The binder covers a patch of shikimate kinase from Frankiaceae made of an exposed strand and the helix beside it. Its fourth strand pairs with that target strand, while its helix and a loop rest against the target helix. All structures and binding outcomes here are computed rather than measured.

Target sequence: MTGPLNAADTAGTAAAARARQPVVVLVGSPGSGKTTVGRLLARRLDADFRDTDTDVEARAGMSVADIFVELGEEHFRALERDAIAGALAEHDGVLALGGGAVLDPATRRLLRGHTVIHLDVGVR

Starting minibinder: MSSREVKREKFKLPGDEFKEMVVIRYENGNVVITLYAEDGKEYYIYLFTEEQAEIVLRILRKQ

Structure prediction before any mutation:
Amino acid sequence: MTGPLNAADTAGTAAAARARQPVVVLVGSPGSGKTTVGRLLARRLDADFRDTDTDVEARAGMSVADIFVELGEEHFRALERDAIAGALAEHDGVLALGGGAVLDPATRRLLRGHTVIHLDVGVR
Amino acid sequence: MSSREVKREKFKLPGDEFKEMVVIRYENGNVVITLYAEDGKEYYIYLFTEEQAEIVLRILRKQ
């Protein structure tokens, strides 16, 4: 006789799968307030703020500017795509993408189903 | 020709970093949240569904 436990097993598996994605993903041009708004949101969530440009710099051992000068834009974009894919799969707080990230079609496909918010900034 | 504003709400935010928040809902379903910072900057958050707006507002209005 088989019991009714199959539904509970399925429910447990589904819950575990949902636990590893960002609450929100921030996009916008450089200077659009991603860090300011991102840190505010992360603080309110009691969660971590993660920035894919920082991830790229840590992996490369050099600033984004130096990557562009020494290695070129195509190399930076490859590192950026990898950093974004990794962060979307493992970060469960607030995630900011670099200013040009959403121009990449592969990145846009990965962002489907995520809560993506667009930022800008002005003065009075 | 452009989308019309259909609702506007003002909120005070917890903490000292921002003076206020204004939430504007438009006829086309777009929502814009403006955060007015103490340093004079205005931060615009563009949202394209009410579901996204409620997620972000729940976070921003958390104590």

Each step mutates the incumbent, the best binder so far, and is judged against it. Mutated residues always belong to the binder.

## Step 1: Positions 40, 41 and 59

Lysine in place of Gly40, isoleucine in place of Lys41 and aspartate in place of Ile59 get a predicted call of far worse. Lys40 gains a backbone hydrogen bond with target Arg124, but Ile41 only grazes target Val121, where lysine packed. In the binder's helix, Asp59 keeps target Leu45 and loses target Leu41. A charge against these leucines is plausibly costly, though the mutations cannot be judged separately.

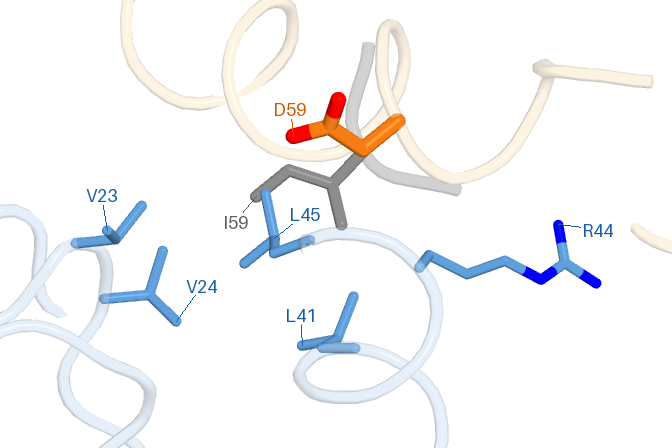
Aspartate in place of Ile59 near target Leu41, Arg44 and Leu45, with the old side chain gray, the new one orange and the target's residues blue. In every panel, a dashed line is a polar contact in that particular model; only those that persist from model to model count as bonds in the text.

## Step 2: Position 2

With asparagine in place of Ser2, the modelled interaction is essentially unaffected. Neither residue at this loop position makes steady contact with the target, so the starting design stays.

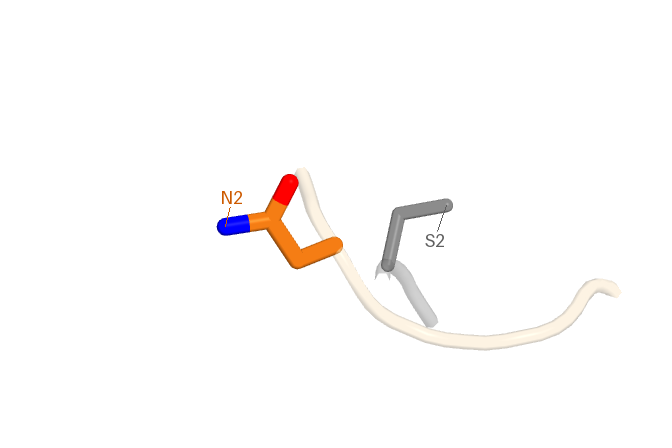
Asparagine in place of Ser2, with no target residue near enough to draw.

## Step 3: Position 48

The predicted effect of histidine in place of Phe48 is neutral. Phenylalanine, in the loop after the fourth strand, packs against target His118, while histidine finds no steady partner. That contact seems to contribute little, and the mutation is not kept.

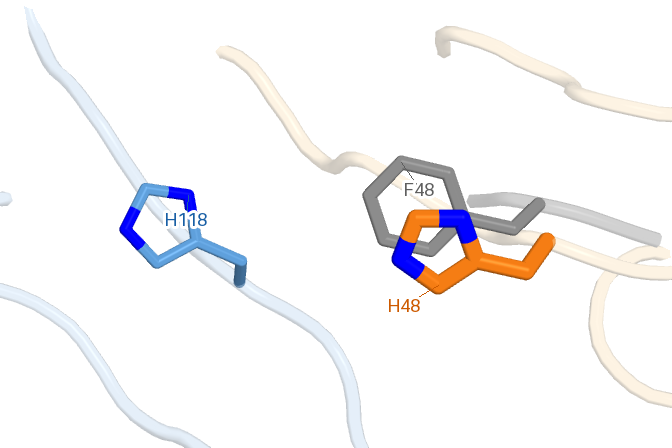
Histidine in place of Phe48, beside target His118.

## Step 4: Positions 35, 42 and 46

Given methionine in place of Leu35, leucine in place of Glu42 and methionine in place of Tyr46, the binder is expected to bind far less strongly. No reliable pose emerges, so the new contacts cannot be read. Leu35, on the third strand, only brushed the target, whereas Glu42 and Tyr46 made backbone hydrogen bonds with target Gly122 and His118. Disturbed strand pairing is one possible cause.

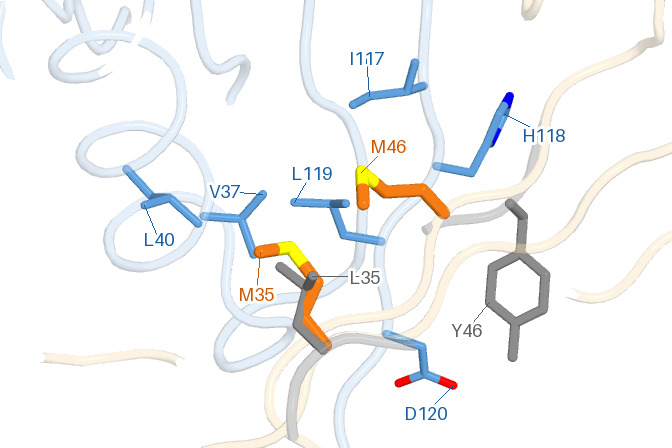
Methionine in place of Tyr46 and Leu35, laid onto the earlier pose near target Val37, Leu40, His118 and Asp120.

## Step 5: Position 44

With serine in place of Tyr44, predicted affinity drops sharply. The backbone hydrogen bond with target Asp120 survives, but the ring's packing against target Asp120, Val121 and Gly122 disappears, and serine adds nothing in return. Backbone pairing alone is apparently not enough at this strand position.

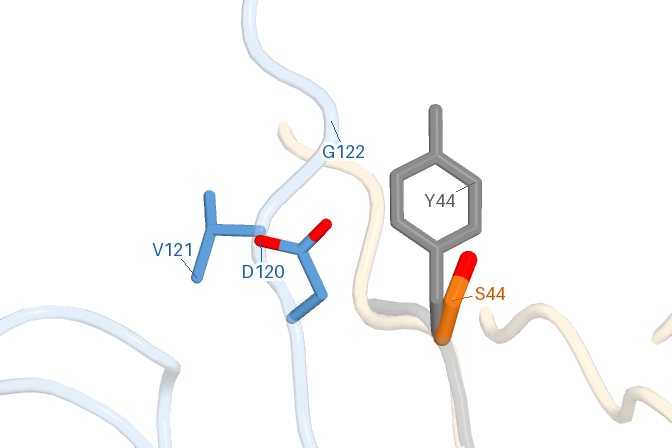
Serine in place of Tyr44, beside target Asp120, Val121 and Gly122.

## Step 6: Positions 44, 46 and 47

With proline in place of Tyr44, arginine in place of Tyr46 and methionine in place of Leu47, the modelled binder appears to bind far less tightly. The pose shifts, the backbone bonds to target His118, Asp120 and Gly122 vanish, and the new residues merely graze target Gly31 or Thr36. Proline lacks the amide hydrogen that strand pairing uses, making it a likely contributor.

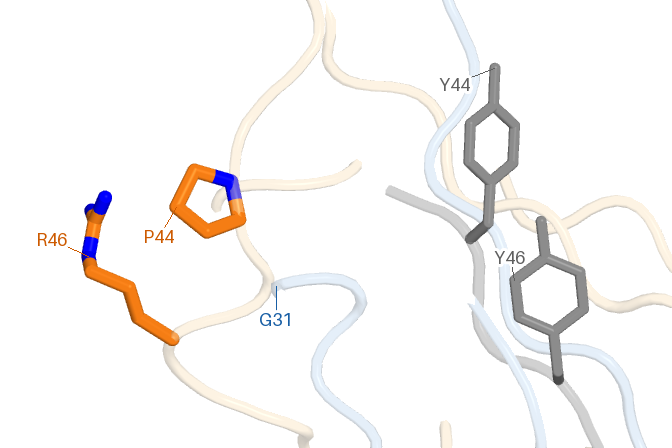
Proline in place of Tyr44 and arginine in place of Tyr46, with the old binder laid onto the new pose and target Gly31 drawn.

## Step 7: Positions 44, 48 and 62

For phenylalanine in place of Tyr44, tryptophan in place of Phe48 and tyrosine in place of Lys62, the predicted call is worse. Phe44 still meets target Asp120 and Val121 but loses Gly122. Trp48 leaves target His118, and Tyr62 only skims target Arg44. The missing hydroxyl at position 44 may matter, but it is not tested alone.

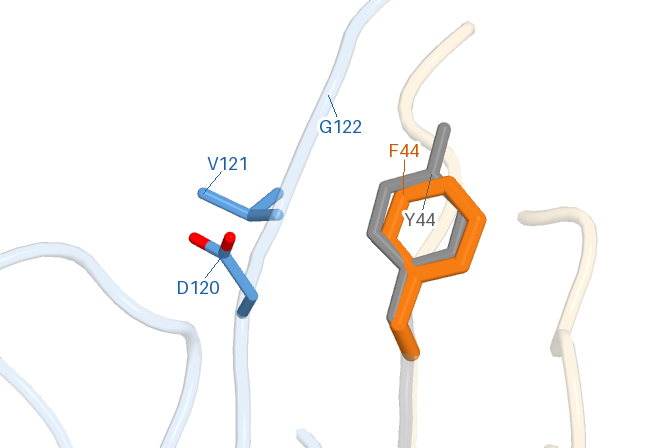
Phenylalanine in place of Tyr44, beside target Asp120, Val121 and Gly122.

## Step 8: Positions 42, 43 and 45

With proline in place of Glu42 and leucine in place of both Tyr43 and Ile45, the computed interaction suffers greatly. Tyr43 had packed against target Gly33, Thr36, Val37 and Val121, and Ile45 against target Val37, Ile117 and Leu119. None of the new residues holds a steady contact, and binder Phe18 reaching target Thr36 does not compensate. Proline may again disrupt the pairing, so this says little about either leucine.

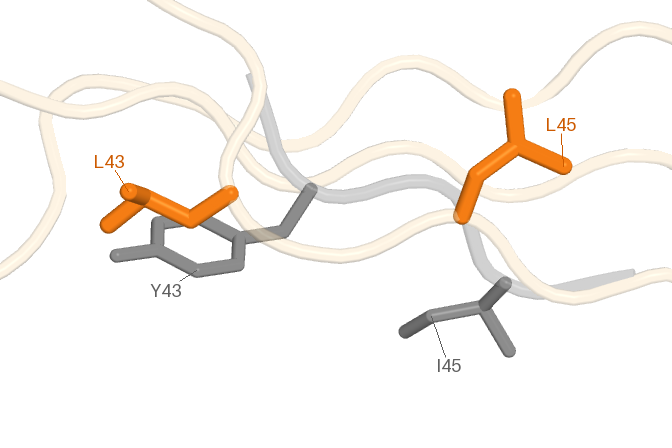
Leucine in place of Tyr43 and Ile45, with the old binder laid onto the new pose and no target residue near enough to draw.

## Step 9: Position 45

The predicted effect of tryptophan in place of Ile45 is a large reduction in binding. The indole keeps target Val37 but trades Ile117 and Leu119 for target Leu41 and Val121. The strand pairing slips along: binder Glu42 now bonds to target Arg124, and binder Tyr44 to target Gly122. Tryptophan seems too bulky to fit between the target's helix and strand without disturbing its neighbours.

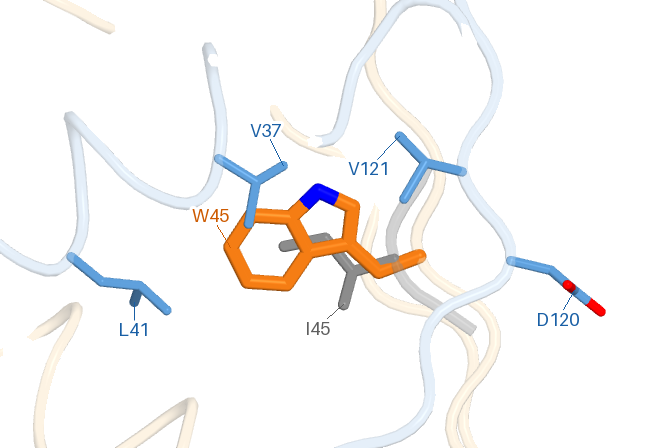
Tryptophan in place of Ile45, with the old binder laid onto the new pose, near target Val37, Leu41, Asp120 and Val121.

## Step 10: Positions 42, 46 and 59

Given arginine in place of Glu42, glutamine in place of Tyr46 and aspartate in place of Ile59, the binder is expected to bind much less strongly. The model settles on no trustworthy pose. Arg42 would bring positive charge near target Arg124, and Asp59 would again put a carboxylate beside the target's leucines. Either could hurt, as could removing the ring that lay on target His118.

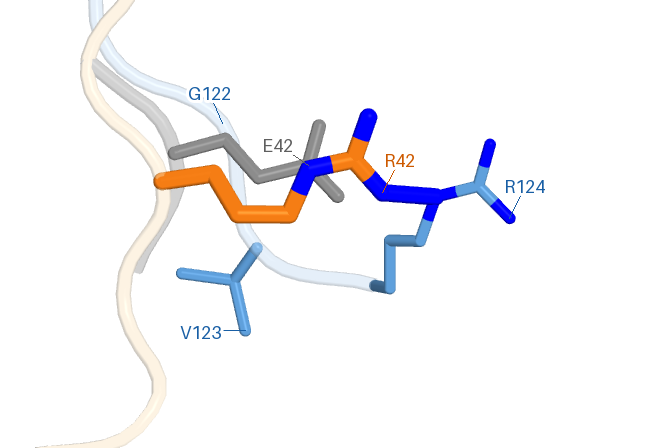
Arginine in place of Glu42, with target Gly122, Val123 and Arg124.

## Step 11: Positions 43, 44 and 47

With phenylalanine in place of Tyr43, glutamine in place of Tyr44 and aspartate in place of Leu47, predicted affinity falls steeply. Phe43 picks up target Ser32 but loses Thr36 and Val121. Gln44 keeps only the backbone bond to target Asp120, much as serine did. Asp47 abandons target Ile117, a poor partner for a charge. The loss may well be shared among them.

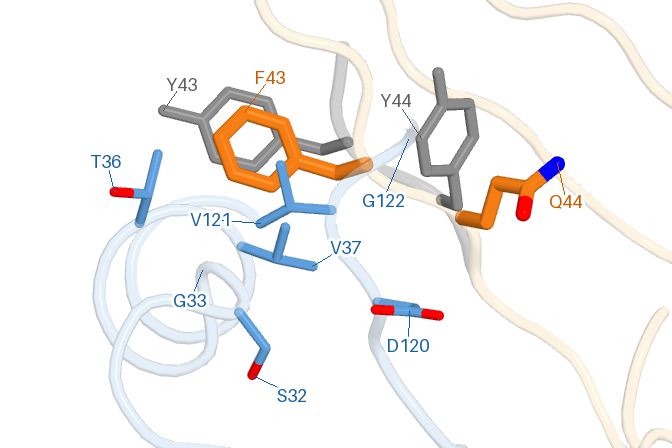
Phenylalanine in place of Tyr43 and glutamine in place of Tyr44, near target Ser32, Gly33, Val37, Asp120 and Val121.

## Step 12: Position 52

With aspartate in place of Gln52, the modelled binder appears to bind more tightly. From the binder's helix, glutamine hydrogen-bonded to the backbone of target Val116. The shorter aspartate instead bonds to target Thr115 and packs against it. This fit probably outweighs the accompanying loss of packing between binder Tyr46 and target Asp120. The variant becomes the incumbent.

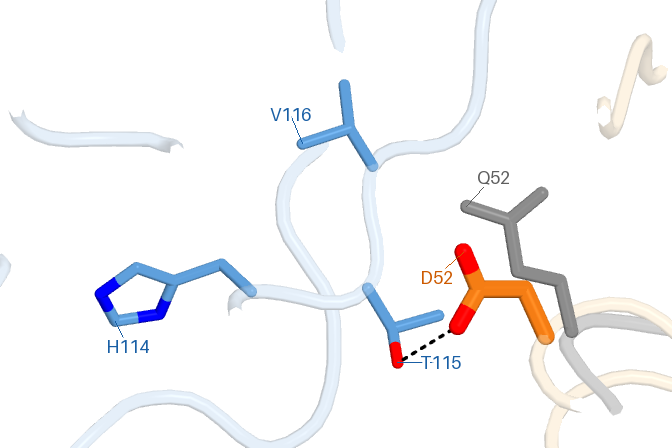
Aspartate in place of Gln52, beside target His114, Thr115 and Val116.

## Step 13: Position 48

Arginine in place of Phe48 gets a predicted call of no real difference. Like histidine, it gives up the contact with target His118 at no evident cost, which again suggests a tolerant position. The incumbent keeps its phenylalanine.

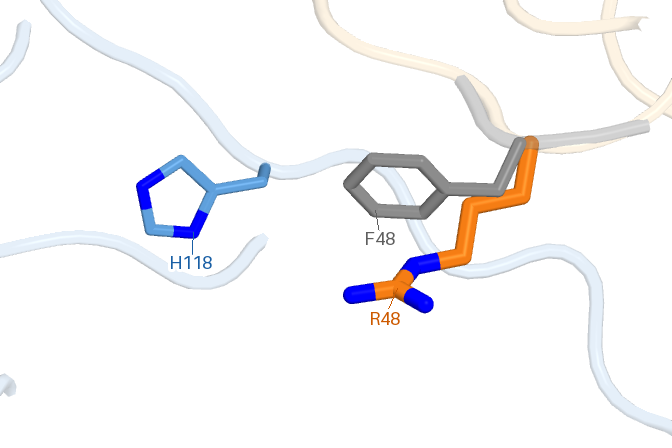
Arginine in place of Phe48, beside target His118.

## Step 14: Positions 35, 43 and 60

With lysine in place of Leu35, leucine in place of Tyr43 and isoleucine in place of Leu60, the computed interaction suffers badly. No dependable pose is found. The mutations remove the broad ring of Tyr43, reshape a helix residue that packed against target Leu40 and Leu41, and put a charge near target Leu40. Any of these could unsettle the nonpolar contact surface.

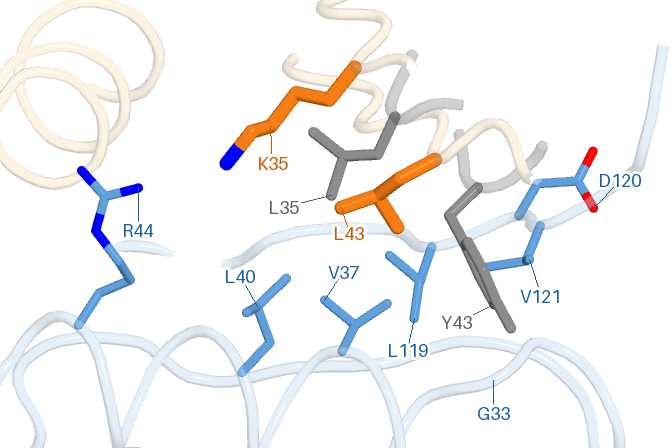
Leucine in place of Tyr43 and lysine in place of Leu35, with target Gly33, Val37, Leu40 and Val121.

## Step 15: Position 47

The predicted effect of phenylalanine in place of Leu47 is a reduction in binding. Both residues pack against target Ile117, so the contacts do not explain the result. The rigid ring may simply fit this end of the strand less well.

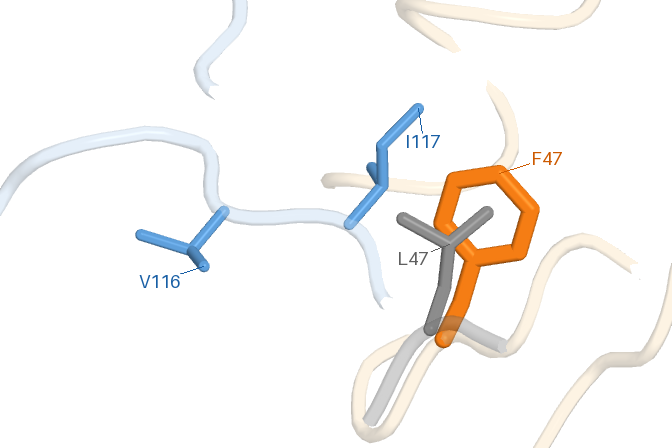
Phenylalanine in place of Leu47, beside target Val116 and Ile117.

## Step 16: Position 42

Given glutamine in place of Glu42, the binder is expected to bind about as strongly. The incumbent's glutamate forms a salt bridge with target Arg124. Glutamine loses this but preserves the packing on that arginine and the backbone bond to target Gly122. The charge appears dispensable, though Glu42 is retained.

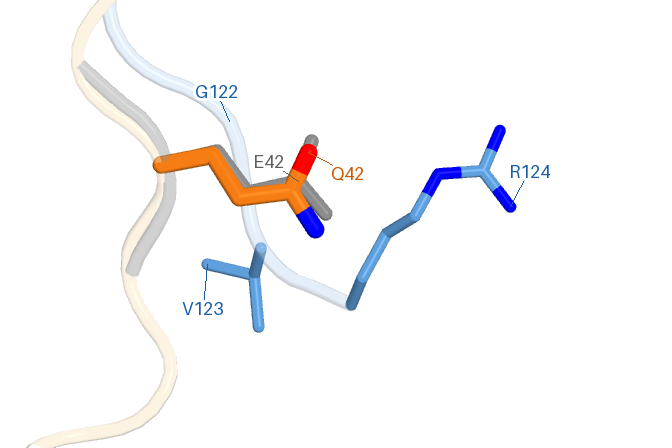
Glutamine in place of Glu42, with target Gly122, Val123 and Arg124.

## Step 17: Positions 35, 41 and 45

With isoleucine in place of Leu35, valine in place of Lys41 and tryptophan in place of Ile45, predicted affinity decreases greatly. Ile35 has no steady contact, and Val41 hardly reaches target Val121. Trp45 keeps isoleucine's partners this time and adds target Leu41, but binder Tyr43 loses target Thr36 and binder Leu60 loses target Leu40. Crowding by the indole would fit both this result and step 9.

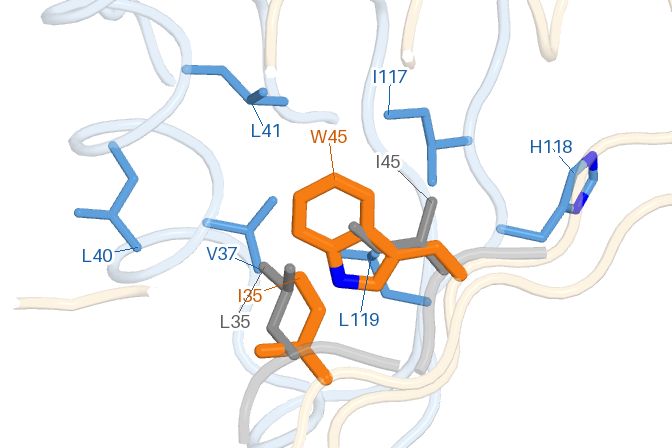
Tryptophan in place of Ile45 and isoleucine in place of Leu35, with target Val37, Leu40, Leu41, Ile117 and Leu119.

## Step 18: Positions 44, 45 and 46

With asparagine in place of Tyr44, leucine in place of Ile45 and histidine in place of Tyr46, the modelled binder appears to bind more tightly. The backbone pairing holds, and Leu45 keeps target Val37, Ile117 and Leu119. Asn44 gives up packing on target Val121 and Gly122 but adds a hydrogen bond to target Asp120, which serine and glutamine did not. His46 also bonds to that aspartate while still packing on target His118.

Supplying donors to the carboxylate is a plausible source of the gain, although no mutation is isolated. All three pass into the new incumbent.

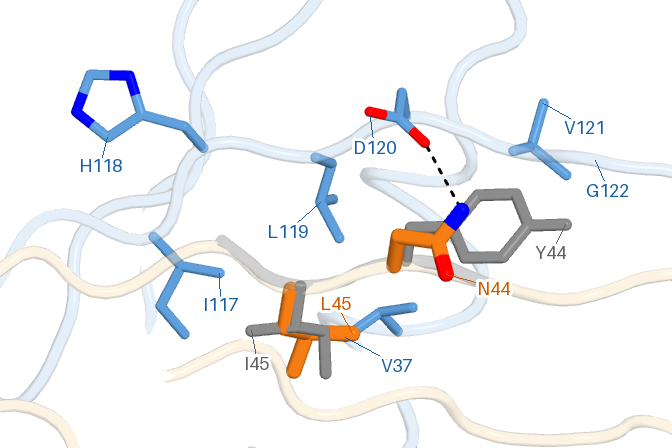
Asparagine in place of Tyr44 and leucine in place of Ile45, with target Val37, Ile117, Leu119 and Asp120.

## Step 19: Position 13

For valine in place of Leu13, the predicted call is no appreciable difference. Either loop residue only brushes target Arg44, so little is at stake, and the incumbent stands.

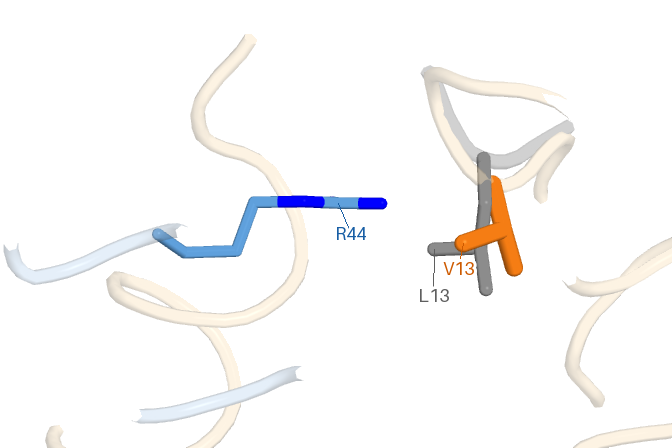
Valine in place of Leu13, near target Arg44.

## What the target wants

The best design comes from step 18 and carries Asn44, Leu45, His46 and Asp52. It is predicted to bind better than the start, with a confidently modelled interface.

Final sequence: MSSREVKREKFKLPGDEFKEMVVIRYENGNVVITLYAEDGKEYNLHLFTEEDAEIVLRILRKQ

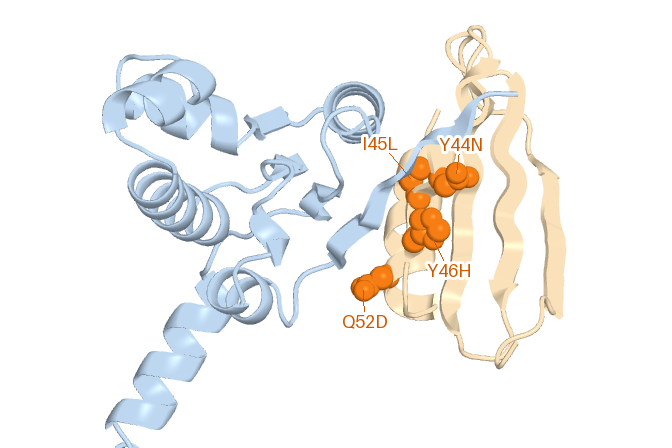
The final complex, with the target pale blue, the binder pale orange and the side chains that differ from the start as orange spheres.

The predictions favor a binder strand whose positions 42, 44 and 46 pair through the backbone with target Gly122, Asp120 and His118. On one face, they favor asparagine at 44 and histidine at 46 as hydrogen-bond partners for target Asp120. On the other, they favor tyrosine at 43, a medium aliphatic side chain at 45 and leucine at 47, covering target Val37, Ile117, Leu119 and Val121.

In the binder's helix, aspartate at 52 is preferred against target Thr115. Ile59 and Leu60 look worth keeping against the target's leucines, though they are only mutated in combinations. Binder positions 2, 13 and 48 tolerate the single mutations tried, and position 42 needs no negative charge.

The predictions argue against serine at 44, tryptophan at 45 and phenylalanine at 47. Less directly, they also discourage proline in the pairing strand and charges against the target's nonpolar surface.